Designing a minibinder against competence damage-inducible protein A

The target is competence damage-inducible protein A from Entomoplasmatales.

Target sequence: MVDTGNSTERGLCKILYFLIDCGEQMKILATEVLTILHEQNLKISACESFTGGMFSNKLTNIPGSSKVFVGSFISYSETMKKNIVKVSKRVIKKYGVISQECAEEMVLKTQKLLKSHLTISFTGNAGPTSLENKNVGTAYISILFLGRLESFKFEMKTEDRYKFKIGAVNFAFKEILNLIKK

Starting binder sequence: MRRLLDENDRFAVYVDRDPDDGERYFIVEDKETKEEVELSAAKMRFLVRQGKNTGIVRLGRNLYEVHVPEEELQ

Every structure and binding outcome here is computed, and none has been measured.

Variant 1. What happens with binder Glu38 to Asp and Ala42 to Ile? Glu38 forms salt bridges with target Arg90 and Lys94, while Ala42 grazes target Glu105, Leu108 and Lys109. Prediction: the variant binds far worse than the starting design, with no reliable pose. Shorter reach at 38 or crowding at 42 could be responsible.

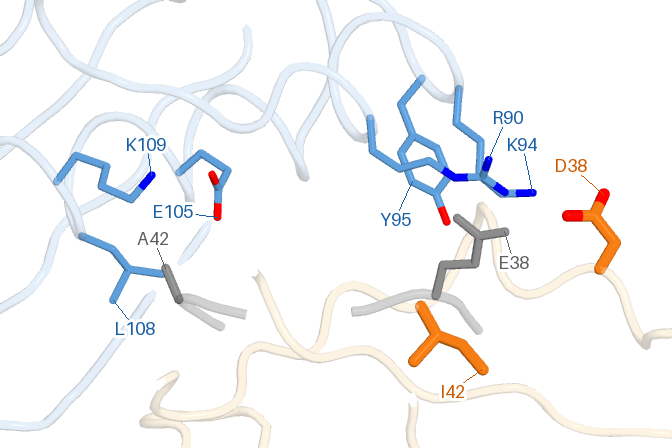
Glu38 to Asp and Ala42 to Ile, overlaid on the earlier pose near target Arg90, Lys94 and Leu108, with old side chains gray, new ones orange and target residues blue. Dashes in these pictures mark polar contacts in a single prediction; some don't hold up in repeat predictions, and the text doesn't count them.

Variant 2. How do binder Glu38 to Arg and Phe46 to Trp fare? Glu38 pairs with target Arg90 and Lys94, and Phe46 rests against target Leu108, Leu144, Gly147 and Leu149. Prediction: binding is far worse, and the placement is uncertain. Charge repulsion and excess bulk are both plausible causes.

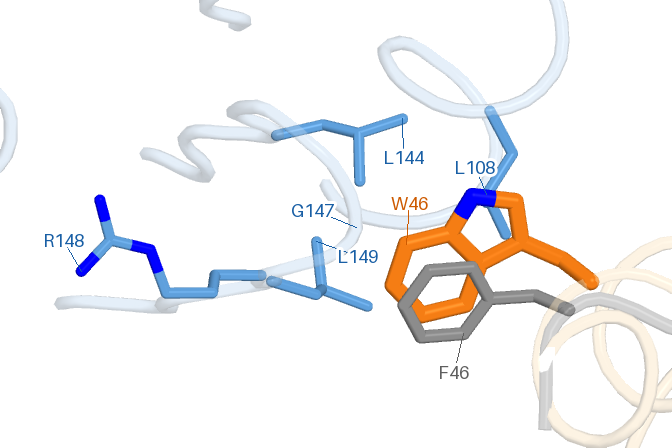
Phe46 to Trp, overlaid on the earlier pose near target Leu108, Leu144 and Leu149.

Variant 3. What about binder Pro19 to Tyr and Arg49 to Gln? Pro19 brushes target Arg90, and Arg49 has no lasting contact. Prediction: binding is about the same, so the starting design stays. Neither new residue engages the target steadily, which probably explains the tolerance.

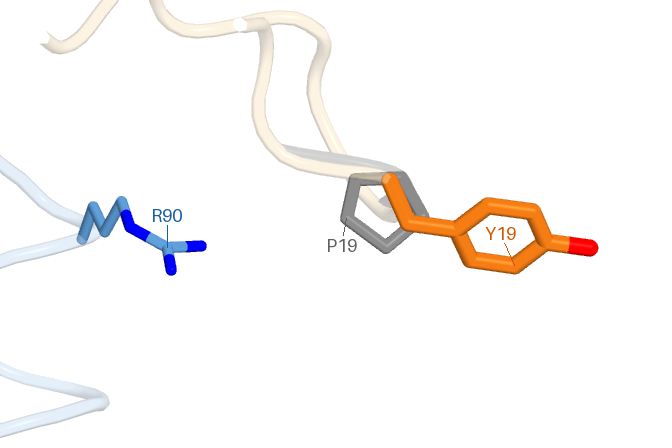
Pro19 to Tyr, with target Arg90.

Variant 4. What does binder Glu38 to Arg do alone? The glutamate pairs with target Arg90 and Lys94. Prediction: far worse binding, without a dependable pose. A positive charge is probably repelled by those two basic residues. This substitution could account for variant 2, leaving the effect of Trp46 unknown.

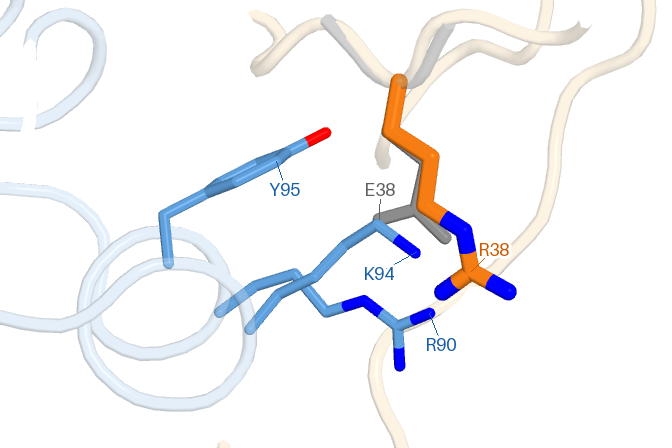
Glu38 to Arg, overlaid on the earlier pose near target Arg90, Lys94 and Tyr95.

Variant 5. What follows from binder Lys43 to Leu, in the helix? Lys43 forms a salt bridge with target Glu104 and lies against Leu108 and Leu149. Prediction: the variant binds far worse. Leucine keeps only the Leu108 contact, suggesting that lysine's length and charged tip both serve this site.

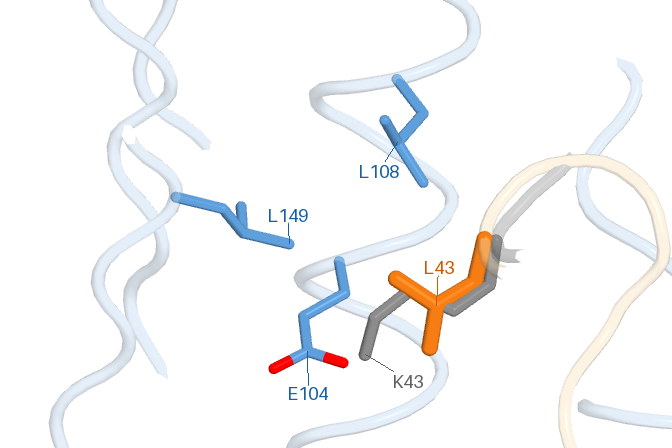
Lys43 to Leu, with target Glu104, Leu108 and Leu149.

Variant 6. Does binder Gly60 to Glu matter? This loop glycine has no steady target contact. Prediction: binding is essentially unchanged, and the substitution is not kept. The glutamate also stays clear of the target.

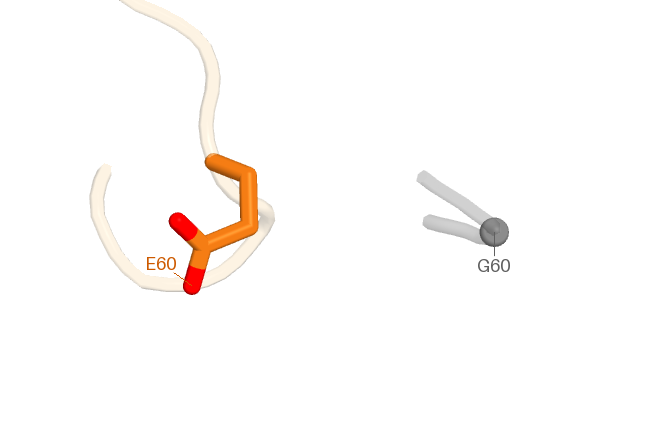
Gly60 to Glu, with the old binder overlaid on the new pose and no target residue nearby.

Variant 7. How does binder Glu23 to Asp compare? Glu23 touches target Ser88 and hydrogen-bonds to it and to the backbone of Lys89 and Arg90. Prediction: it binds about as well, and Glu23 stays. Aspartate preserves those bonds, so either acid seems to suit. Binder Asp21 gains contact with target Lys89, while binder Tyr25 loses its hydrogen bond to target Arg90.

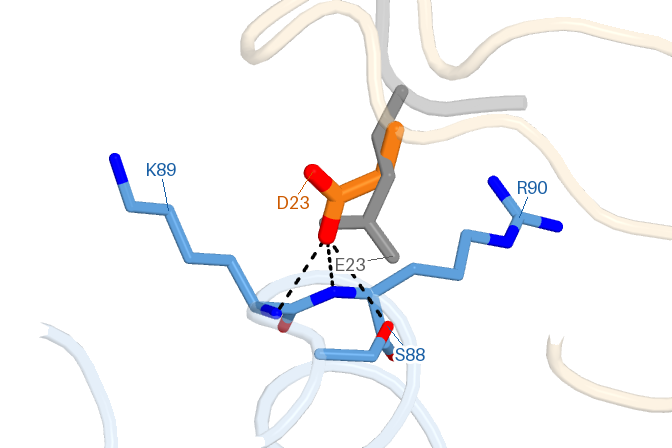
Glu23 to Asp, with target Ser88, Lys89 and Arg90.

Variant 8. What comes of binder Pro19 to Gly and Tyr25 to Glu? Pro19 skims target Arg90, while Tyr25 lies against that arginine and hydrogen-bonds to it. Prediction: binding is far worse, with no trustworthy pose. Losing the aromatic ring may remove support for Arg90, though glycine could also loosen the binder's loop.

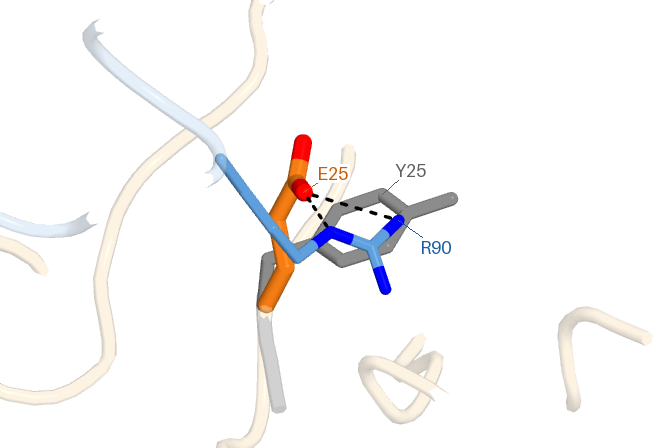
Tyr25 to Glu, with target Arg90.

Variant 9. What is the effect of binder Asp18 to Glu and Asp20 to Pro? Asp18 forms salt bridges with target Arg90 and Lys93, and Asp20 with Lys93. Prediction: this pair binds worse. Glu18 retains both bridges, whereas Pro20 makes no steady contact. The lost charge, a stiffer loop or the longer acid could each contribute.

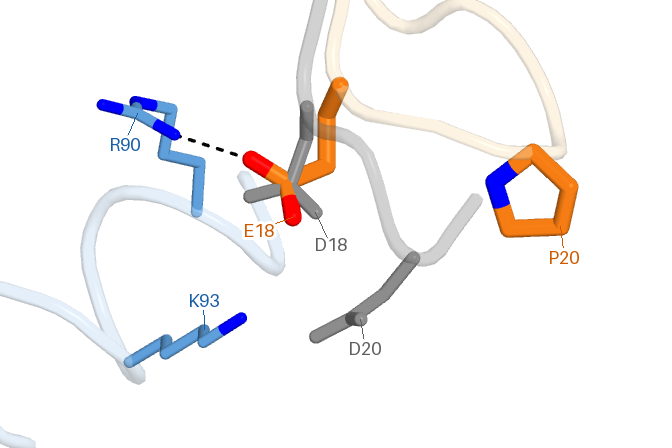
Asp18 to Glu and Asp20 to Pro, with target Arg90 and Lys93.

Variant 10. And binder Asp18 to Glu with Tyr25 to Ser? Both original residues press against target Arg90, and Asp18 also pairs with Lys93. Prediction: far worse binding, and no settled pose. Together with variant 8, this suggests that the ring at 25 matters, although neither variant isolates it.

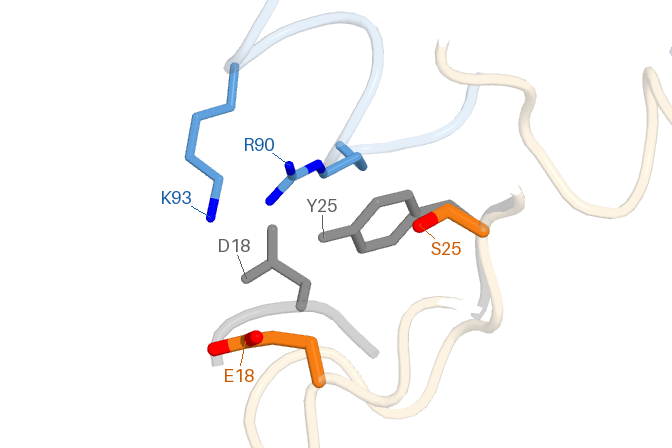
Asp18 to Glu and Tyr25 to Ser, overlaid on the earlier pose near target Arg90 and Lys93.

Variant 11. How do binder Glu38 to Asp and Ala42 to Arg perform? Glu38 bridges target Arg90 and Lys94, and Ala42 sits lightly against target Glu105, Leu108 and Lys109. Prediction: the variant binds far worse and cannot be placed reliably. As in variant 1, a shorter acid accompanies a larger residue at 42, so the cause remains ambiguous.

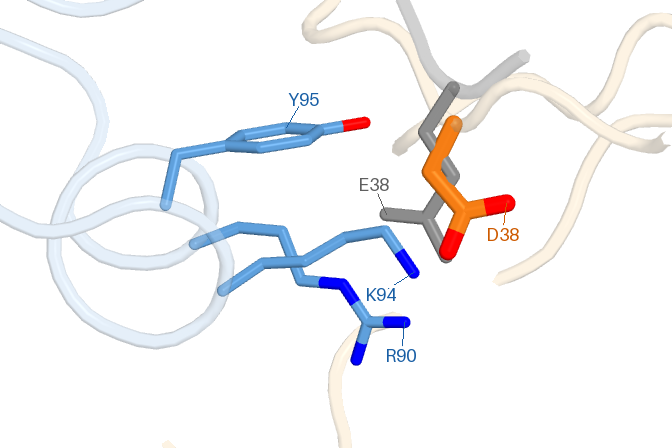
Glu38 to Asp, overlaid on the earlier pose near target Arg90, Lys94 and Tyr95.

Variant 12. What happens with binder Glu38 to Tyr? Glu38 pairs with target Arg90 and Lys94 and also leans on Lys94. Prediction: the variant binds better and becomes the running best. Tyr38 nestles against target Lys94 and Tyr95, with a backbone hydrogen bond to Tyr95. Binder Asp21 gains a salt bridge to target Lys89, while binder Asp18 and Asp20 lose theirs to target Lys93, and binder Glu23 loses its hydrogen bond to target Ser88. Aromatic packing appears to outweigh the lost polar contacts, so position 38 need not be acidic.

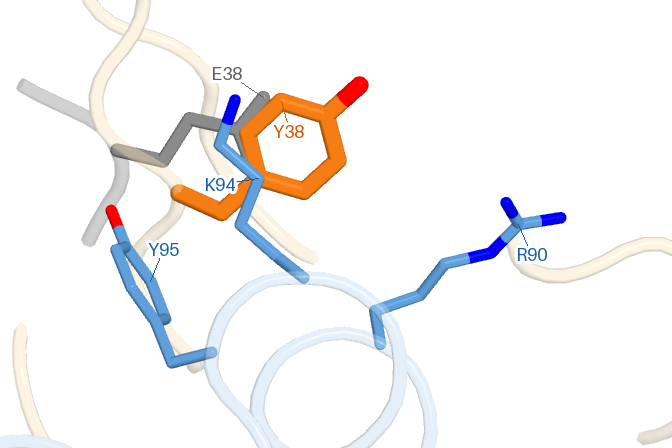
Glu38 to Tyr, with target Arg90, Lys94 and Tyr95.

Variant 13. What do binder Gly55 to Ala and Leu59 to Ile do? Neither strand residue touches the target steadily. Prediction: binding is better, and both join Tyr38 in the running best. Neither new residue makes a lasting contact, so the interface does not explain the gain. A steadier binder strand is one possibility.

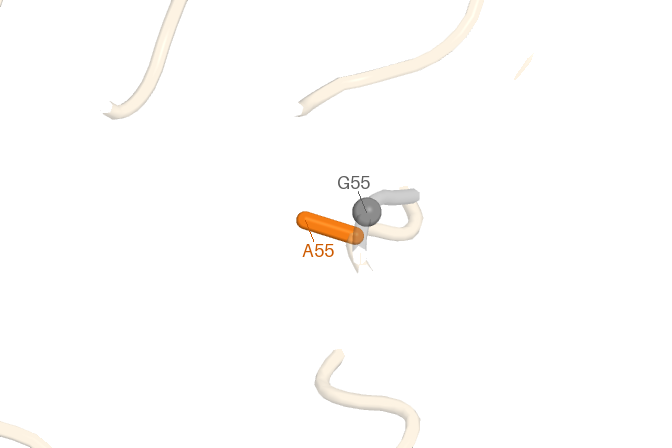
Gly55 to Ala, with no target residue nearby.

Variant 14. Does binder Arg24 to Lys make a difference? Arg24 has no sustained target contact. Prediction: binding stays level with the running best, which keeps Arg24. Lysine preserves the charge and likewise stays off the target. Binder Glu23 regains its hold on target Ser88, without evident benefit.

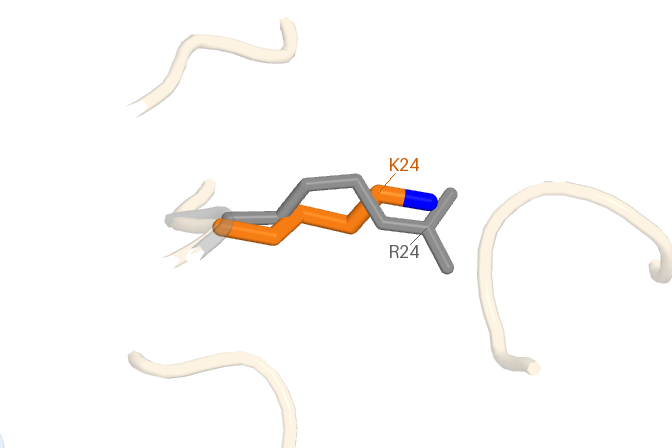
Arg24 to Lys, with no target residue nearby.

Variant 15. What about binder Asp18 to Ile and Val37 to Ile? Asp18 lies against target Arg90, and Val37 grazes target Tyr95. Prediction: this variant binds far worse. Both contacts persist, and binder Tyr38 even gains a hydrogen bond to target Arg90, so contacts do not explain the drop. Removing negative charge beside the arginine may contribute.

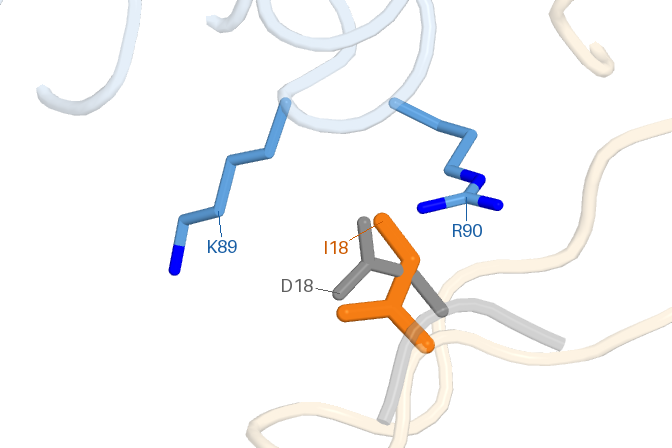
Asp18 to Ile, with target Lys89 and Arg90.

Variant 16. How do binder Lys43 to Arg and Phe46 to Tyr compare? Lys43 pairs with target Glu104 and touches Leu108, while Phe46 covers target Leu108, Leu144, Gly147 and Leu149. Prediction: binding is far worse. Arg43 keeps lysine's contacts. Tyr46 stops packing against target Leu144 and Gly147 and hydrogen-bonds to the backbone of Gly147 and Leu149. Its hydroxyl may disturb the fit on this nonpolar patch, but the bulkier arginine could also be responsible.

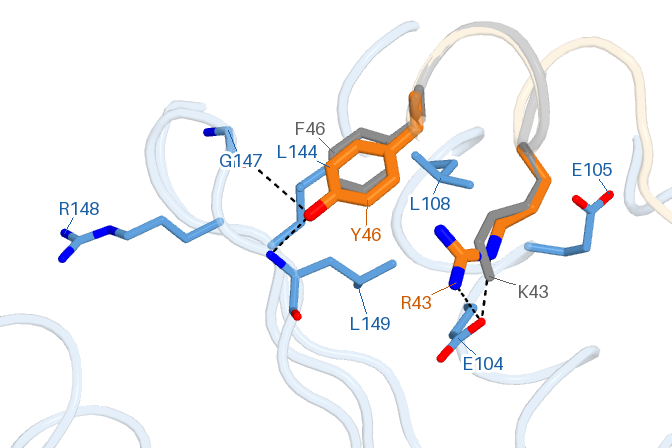
Lys43 to Arg and Phe46 to Tyr, with target Glu104, Leu108, Leu144, Gly147 and Leu149.

Variant 17. What follows from binder Ala41 to Leu and Asn53 to Gly? Ala41, in the helix, and Asn53, in a loop, have no steady target contacts. Prediction: the variant binds better, and both substitutions are carried forward. Neither adds a contact, so the gain may come from within the binder's fold.

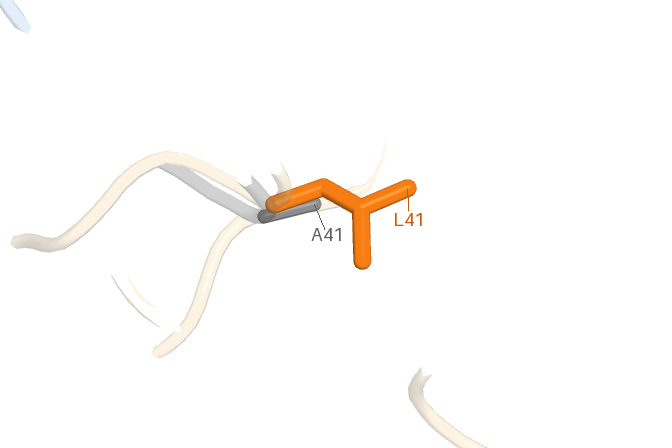
Ala41 to Leu, with no target residue nearby.

The best design overall is variant 17, carrying Glu38 to Tyr, Ala41 to Leu, Asn53 to Gly, Gly55 to Ala and Leu59 to Ile. It is predicted to bind far better than the starting design, with a confidently modelled interface.

Final binder sequence: MRRLLDENDRFAVYVDRDPDDGERYFIVEDKETKEEVYLSLAKMRFLVRQGKGTAIVRIGRNLYEVHVPEEELQ

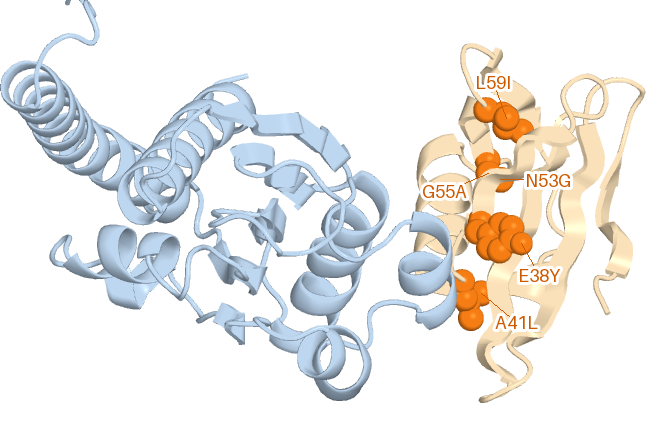
The final complex, with the target pale blue, the binder pale orange and side chains that differ from the start as orange spheres.

What does this target want from a binder? Along its basic stretch, the predictions favor binder Asp18 and Tyr25 against target Arg90, binder Asp21 paired with target Lys89, and an aromatic Tyr38 against target Lys94 and Tyr95. On the neighboring surface, they favor binder Lys43 reaching target Glu104 and Leu108, and a nonpolar Phe46 covering target Leu108, Leu144, Gly147 and Leu149. Binder Ser40 adds a hydrogen bond to target Glu105. Binder Arg45 sits near the like charge of target Lys112, a possible liability that remains untested.

The predictions argue most clearly against arginine at binder position 38 and leucine at 43. Paired substitutions also suggest caution about replacing Asp18, removing the ring at 25, shortening the acid at 38, enlarging Ala42 or altering Phe46. Positions away from the interface deserve attention too, since two such pairs improve predicted binding without touching the target steadily.